Designing a small binder against a CoA-binding domain-containing protein

The target was a CoA-binding domain-containing protein from the Terrabacteria group.

Target sequence: MMTSRHVSAELLHRLFRPRSIALVGATDNSRWSIFTFENLKTYGFSGPIYLVNPNRTIVHGEQAYKTLHALPEPVDLAFIMLPTKYVLSTIKEAAELGTTNFVVLTSGFSEVGERV

Starting binder: NKDEEDEFDILMRELSKDEEELKKLMTKGIESLLDFIIEKLKDYKDGISLDPVKIDGKYYLVLFATDEKAAIIFNKLHNMAIGQSIPILKFDN

The two are predicted to dock like this:
Amino acid sequence: MMTSRHVSAELLHRLFRPRSIALVGATDNSRWSIFTFENLKTYGFSGPIYLVNPNRTIVHGEQAYKTLHALPEPVDLAFIMLPTKYVLSTIKEAAELGTTNFVVLTSGFSEVGERV
Amino acid sequence: NKDEEDEFDILMRELSKDEEELKKLMTKGIESLLDFIIEKLKDYKDGISLDPVKIDGKYYLVLFATDEKAAIIFNKLHNMAIGQSIPILKFDN
């Protein structure tokens, strides 16, 4: 499952103790977006949660940002809720901005509203 | 319809019961927390991985969740752990 060879204690710490979070691909139509946002609020995460969607200005009742570059700060942890083909480029973009930790949620849950 | 929602809702409700155990494990250290999460994922063998990714000589930590149940389990436990203000006292063995 996991190897510890290239995973530092600091990276693991930051996965569970981020100071700021981005939900990339956040929408009101995604279970991942809804549940992640609500869970973080319910369980008391005190840092900013930035919602990123190029096609929405309001998500979960809050102002959304069009791009990662539009965020007021780089985030420690990004949840990526995008189609698989955009995942690597999104990681590279966020990494250039300073993000160190990523959770990729590409299961069928993220496909609400847009199917073939 | 009831079967699909009941399965998801049941998982989310059952995982919510782990909040107090997670708080305890976080004070014991990252290894104990990880062991608990791994045990919860034991029946979902290939649906989740935690990979270091190297970009321009620097390592980044990427969790890939490709199985729906594995993703639900990890996401809930992870969100609960993130939300708690209890410091993680140990980082390594």

All the structures and binding outcomes here were computed, and none was measured.

The first design combined L41->W and A81->D, and the model found it far less likely to bind than the starting binder, our baseline. In the binder's second helix, L41 had grazed target M1. In the third, A81 had rested against target F16, its backbone hydrogen-bonded to R17. The variant had no reliable pose. A charge beside that aromatic ring may have been costly, but the bulky tryptophan could also have been responsible.

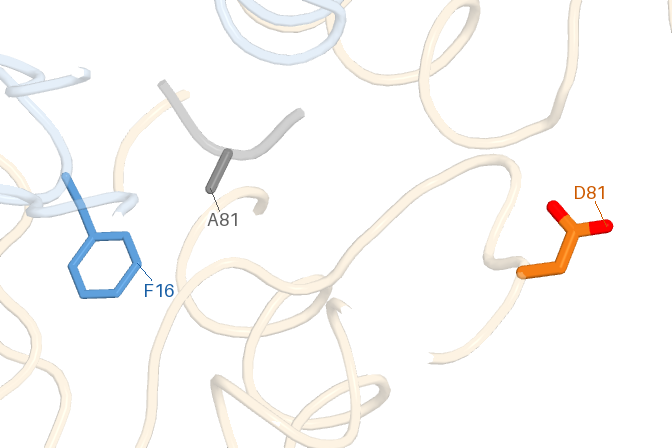
A81->D near target F16, overlaid on the earlier pose, with the old side chain gray, the new one orange and target residues blue. Each close-up shows one of several predicted models, with close polar atoms joined by dashes; the text goes by what most predictions agree on, which may be fewer bonds.

Next came F74->I with N79->E, predicted to weaken binding greatly. Both sat in the binder's third helix, where F74 had touched target V103, and N79 had hydrogen-bonded to target N39 and lain against L40. The model could not place this variant with confidence. Glutamate cannot donate a hydrogen bond as asparagine can, though its effect could not be separated from losing the ring.

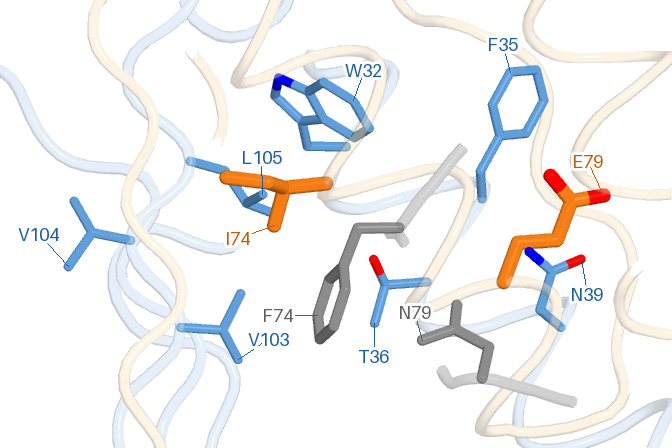
N79->E and F74->I overlaid on the earlier pose, with target W32, F35, T36, N39 and V103 to L105.

I37->T, in the second helix, made the binder much less likely to bind, by the model. Isoleucine had packed against target F16, while threonine made no lasting contact, and binder K76 also lost its packing on target Y43. A smaller, polar side chain probably covered the F16 ring poorly.

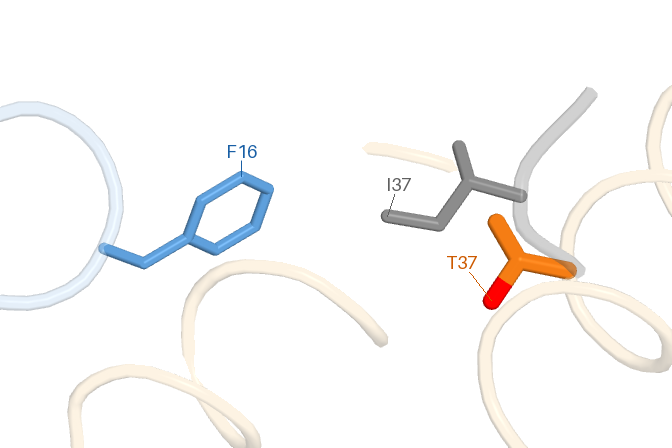
I37->T beside target F16.

Pairing L34->A with V62->A also brought a large predicted loss. Binder L34, in the second helix, had covered target L12 and F16, and V62, in the second strand, had met target I91 and F102. The alanines kept only a faint touch on F102, and the backbone bond from binder A65 to target V104 disappeared. New contacts with target K92 and L105 apparently could not make up for thinning two hydrophobic patches.

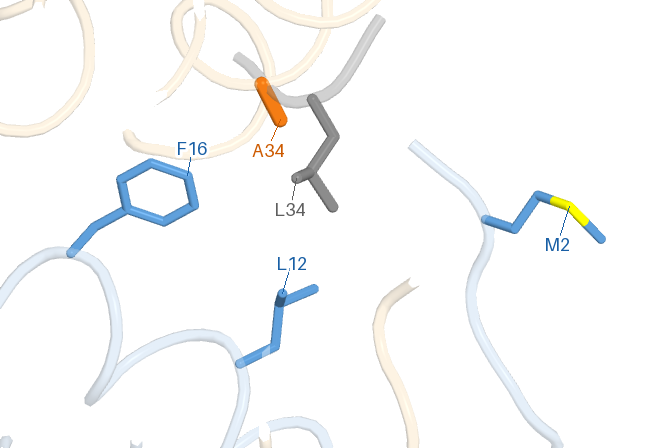
L34->A with target M2, L12 and F16.

I30->W was predicted to weaken binding. From the second helix, isoleucine had reached both target L12 and F16. Tryptophan reached only L12, and binder L34 lost its own contact there. Although binder F64 picked up target F109, the large ring seemed to disturb a close fit.

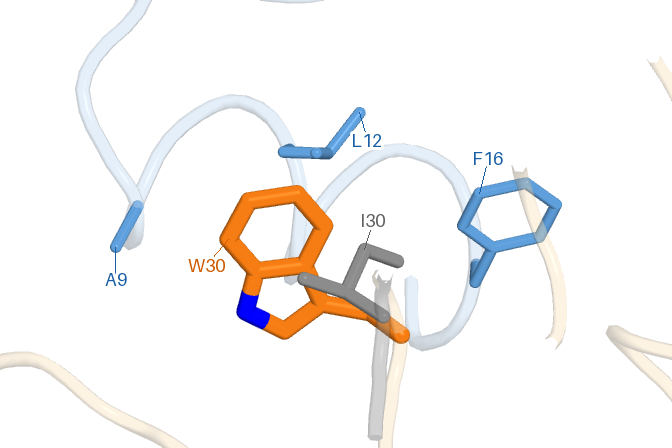
I30->W with target A9, L12 and F16.

With I37->P, the model judged binding far less likely. The isoleucine that had met target F16 was gone, and no dependable pose emerged. Proline could have distorted the helix, but threonine had fared badly too, suggesting that the hydrophobic contact itself mattered.

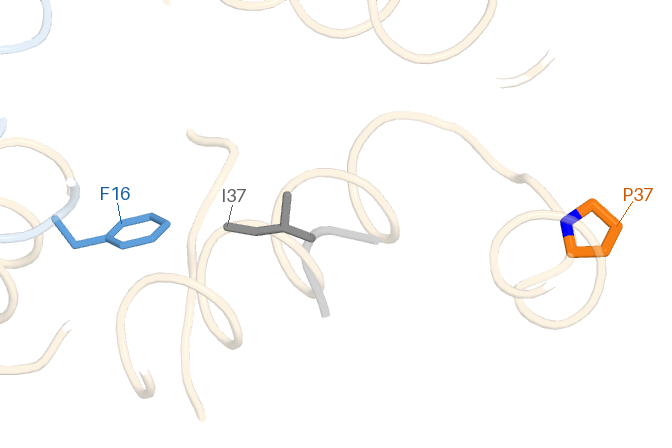
I37->P overlaid on the earlier pose, beside target F16.

P52->F, in the binder's first strand, sharply weakened predicted binding. Phenylalanine still touched target V7, as proline had. However, binder L34 and L61 both came away from target L12, and binder L50 left target M2. The ring may have wedged the surrounding surfaces apart.

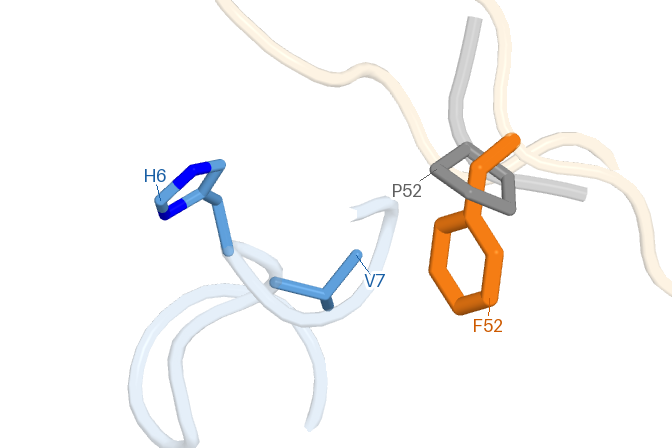
P52->F with target H6 and V7.

The design carrying F74->V and P87->F was much less likely to bind, by the model. Valine gave up the third helix's contact with target V103. In the following loop, position 87 merely traded a glancing touch on target R17 for one on F16. Binder L34 also lost target L12, and binder I86 lost its backbone bond to R17. Both designs that shrank F74 had now suffered, though each carried another edit.

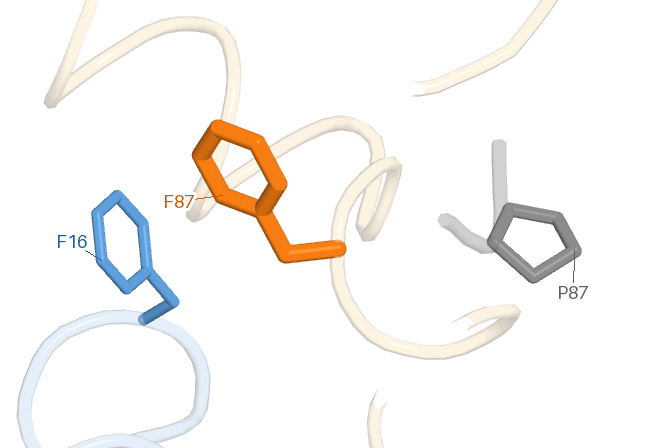
P87->F near target F16, with the old binder overlaid on the new pose.

L63->R left predicted binding about the same, and the baseline stayed. This second-strand residue kept its backbone hydrogen bonds to target F102 and V104 and its packing on V103. Strand pairing uses the main chain, and arginine's long hydrocarbon stem could plausibly stand in for leucine.

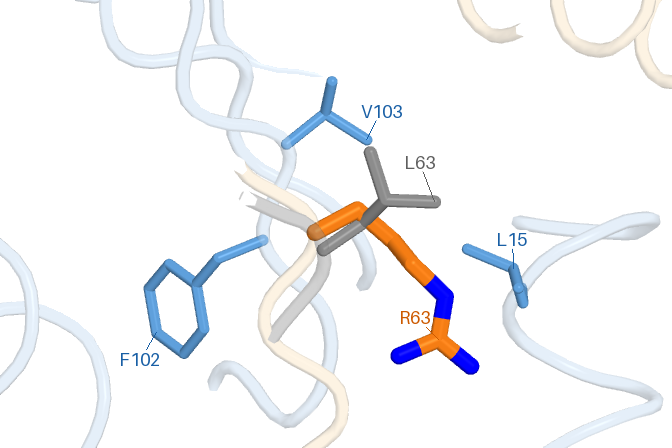
L63->R with target L15, F102 and V103.

After I86->L, the model saw binding as about equally likely. This loop position lost its backbone hydrogen bond to target R17, while binder K76 gained a bond to target N39. Either the changes offset each other or the loop bond mattered little. The edit was not kept.

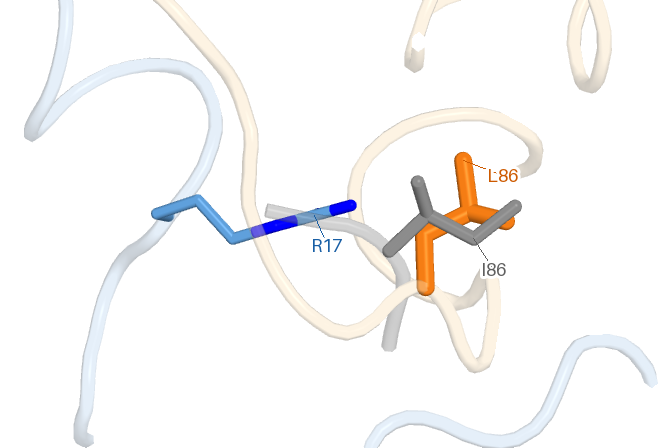
I86->L beside target R17.

E68->K with A81->Q, both in the third helix, was predicted to weaken binding severely. Position 68 exchanged packing on target F109 for a salt bridge to E111, and glutamine kept alanine's contacts with target F16 and R17. Elsewhere, binder K76 lost its packing on target Y43, and binder N79 its bond to target N39. The helix may have shifted, though neither edit could be singled out.

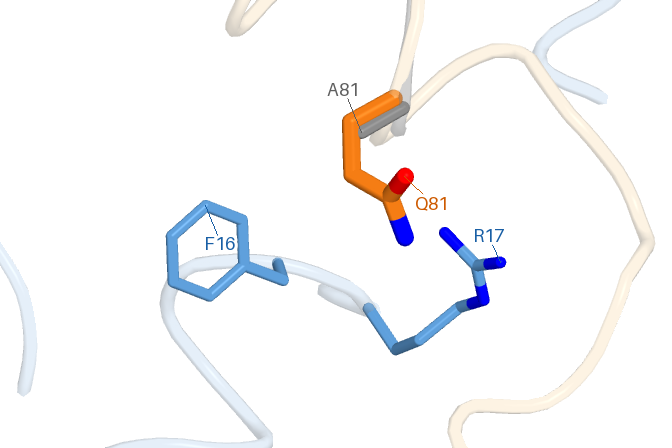
A81->Q with target F16 and R17.

For E68->Y with I82->F, binding was far less likely, by the model. Binder E68 had touched target F109, and I82, late in the third helix, had filled a pocket of target F16, P18, I21, L40 and F45. No trustworthy pose was found. Phenylalanine may have overfilled the pocket, although the tyrosine was an alternative explanation.

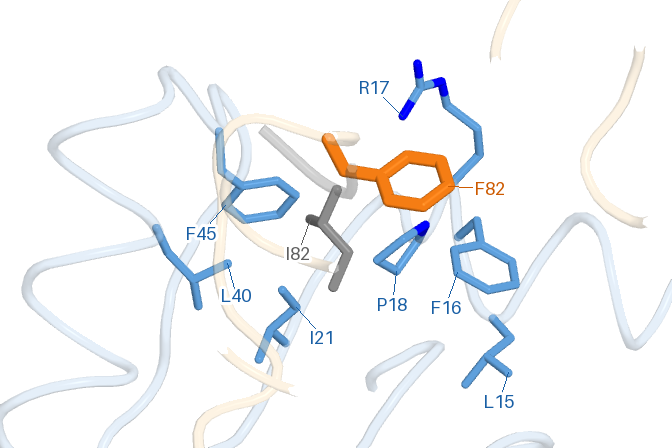
I82->F overlaid on the earlier pose, among target L15 to P18, I21, L40 and F45.

I38->D with I82->V was predicted to strengthen binding, and this design became the baseline. In the second helix, I38 had packed on target M1 and M2, whereas aspartate only brushed M2. Valine kept the pocket contacts apart from target I21. A smaller residue might have seated the helix more comfortably, or an acid might have suited the target's amino terminus. The contacts alone did not explain the gain.

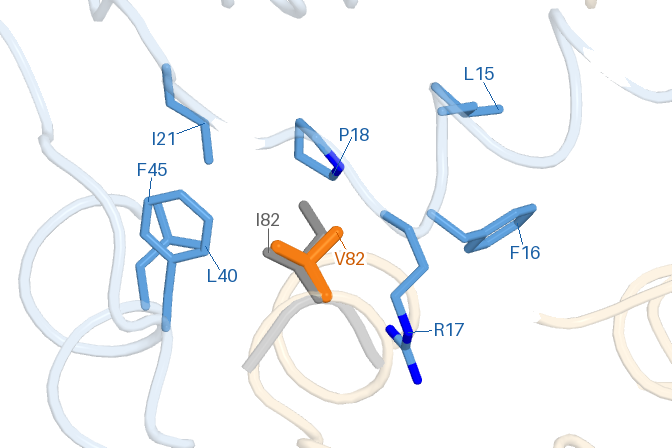
I82->V among target L15 to P18, I21, L40 and F45.

Against that new baseline, K28->Q made no real difference to predicted binding and was dropped. Neither residue, in the binder's first helix, made steady contact with the target. A few contacts appeared elsewhere, including binder F74 with target M1, without changing the outcome.

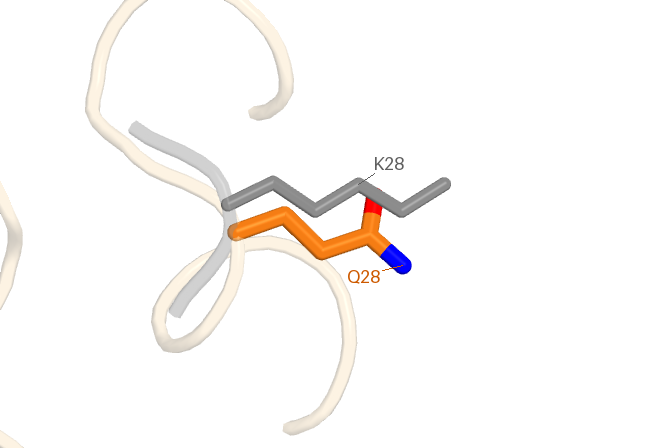
K28->Q, with no target residue close enough to be drawn.

M80->G left the binder far less likely to bind, by the model. Methionine had lain against target Y43, and with glycine the pose became uncertain. Glycine removes the side chain and favors helices poorly, so both the contact and the third helix may have suffered.

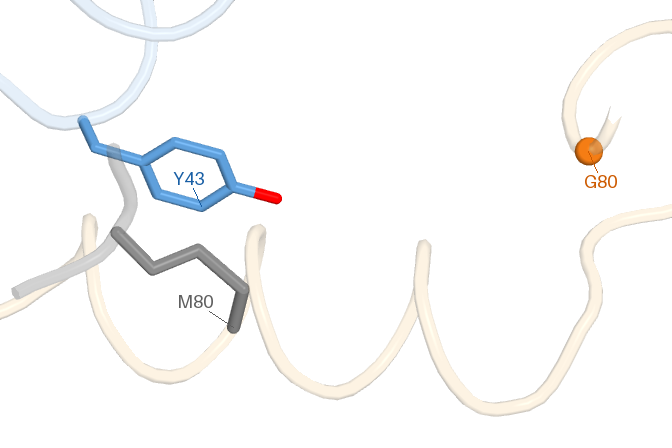
M80->G overlaid on the earlier pose, beside target Y43.

Predicted binding held steady with I88->Q, which was not carried forward. In the baseline this loop isoleucine had only skimmed target H13. Glutamine made no stable contact, but binder L89 took up H13, and binder V82 gained a backbone bond to target R17. The loop seemed able to adjust.

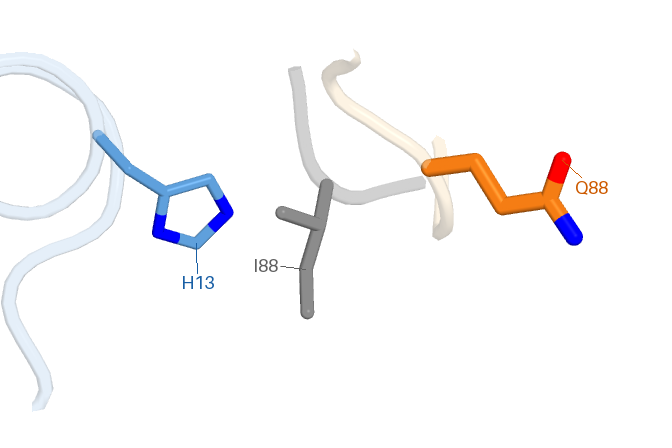
I88->Q near target H13.

Y60->K was predicted to strengthen binding and was kept. In the second strand, tyrosine had packed on target A95, T99, T100 and F102, and lysine retained all but T99. Binder I55 gained target A95, while binder L50 and F74 gained target M1. No salt bridge appeared, so the benefit may have come from a slimmer, flexible side chain letting the surfaces settle together.

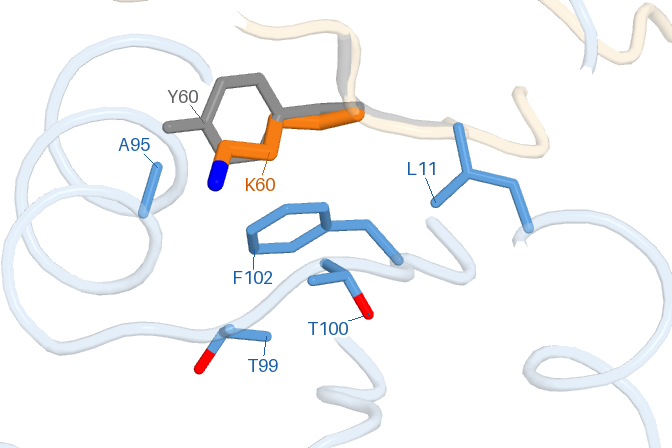
Y60->K with target L11, A95, T99, T100 and F102.

That design was the best overall. It carried I38->D, I82->V and Y60->K, had a confidently modelled interface, and was far more likely to bind than the start, by the model.

Final binder: NKDEEDEFDILMRELSKDEEELKKLMTKGIESLLDFIDEKLKDYKDGISLDPVKIDGKYKLVLFATDEKAAIIFNKLHNMAVGQSIPILKFDN

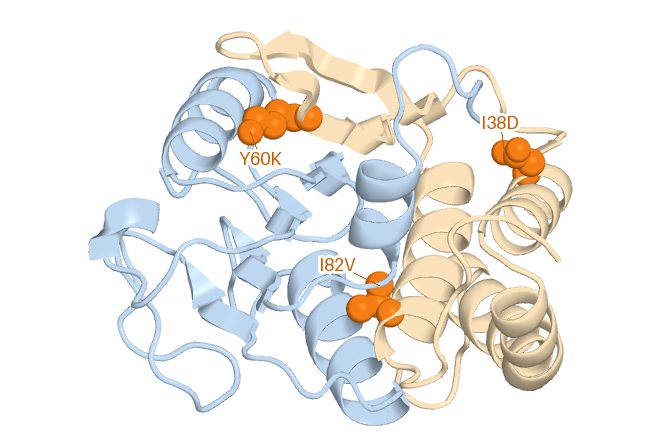
The final complex, with the target pale blue, the binder pale orange and side chains that differ from the start as orange spheres.

For this target, the predictions favored covering its L12 and F16 with medium-sized aliphatic side chains at binder positions 30, 34 and 37. They favored a binder strand paired through L61 and L63 with target T100, F102 and V104, with V62 packed alongside, lysine at 60 and arginine tolerated at 63. Along the third helix, the favored set was F74 on target V103, N79 bonded to target N39, M80 on target Y43, a small A81 against target F16, and valine at 82 in the neighboring pocket. That valine was tested only with aspartate at 38, which in the final model bonded to the backbone of target M1. The support for L34, V62, F74, N79 and A81 likewise came from paired edits.

The predictions argued against large rings at binder positions 30 and 52, threonine or proline at 37, and glycine at 80. Less certainly, they disfavored a ring at 82 and larger polar residues at 81. Binder positions 28, 86 and 88 tolerated the edits tried but offered no predicted gain.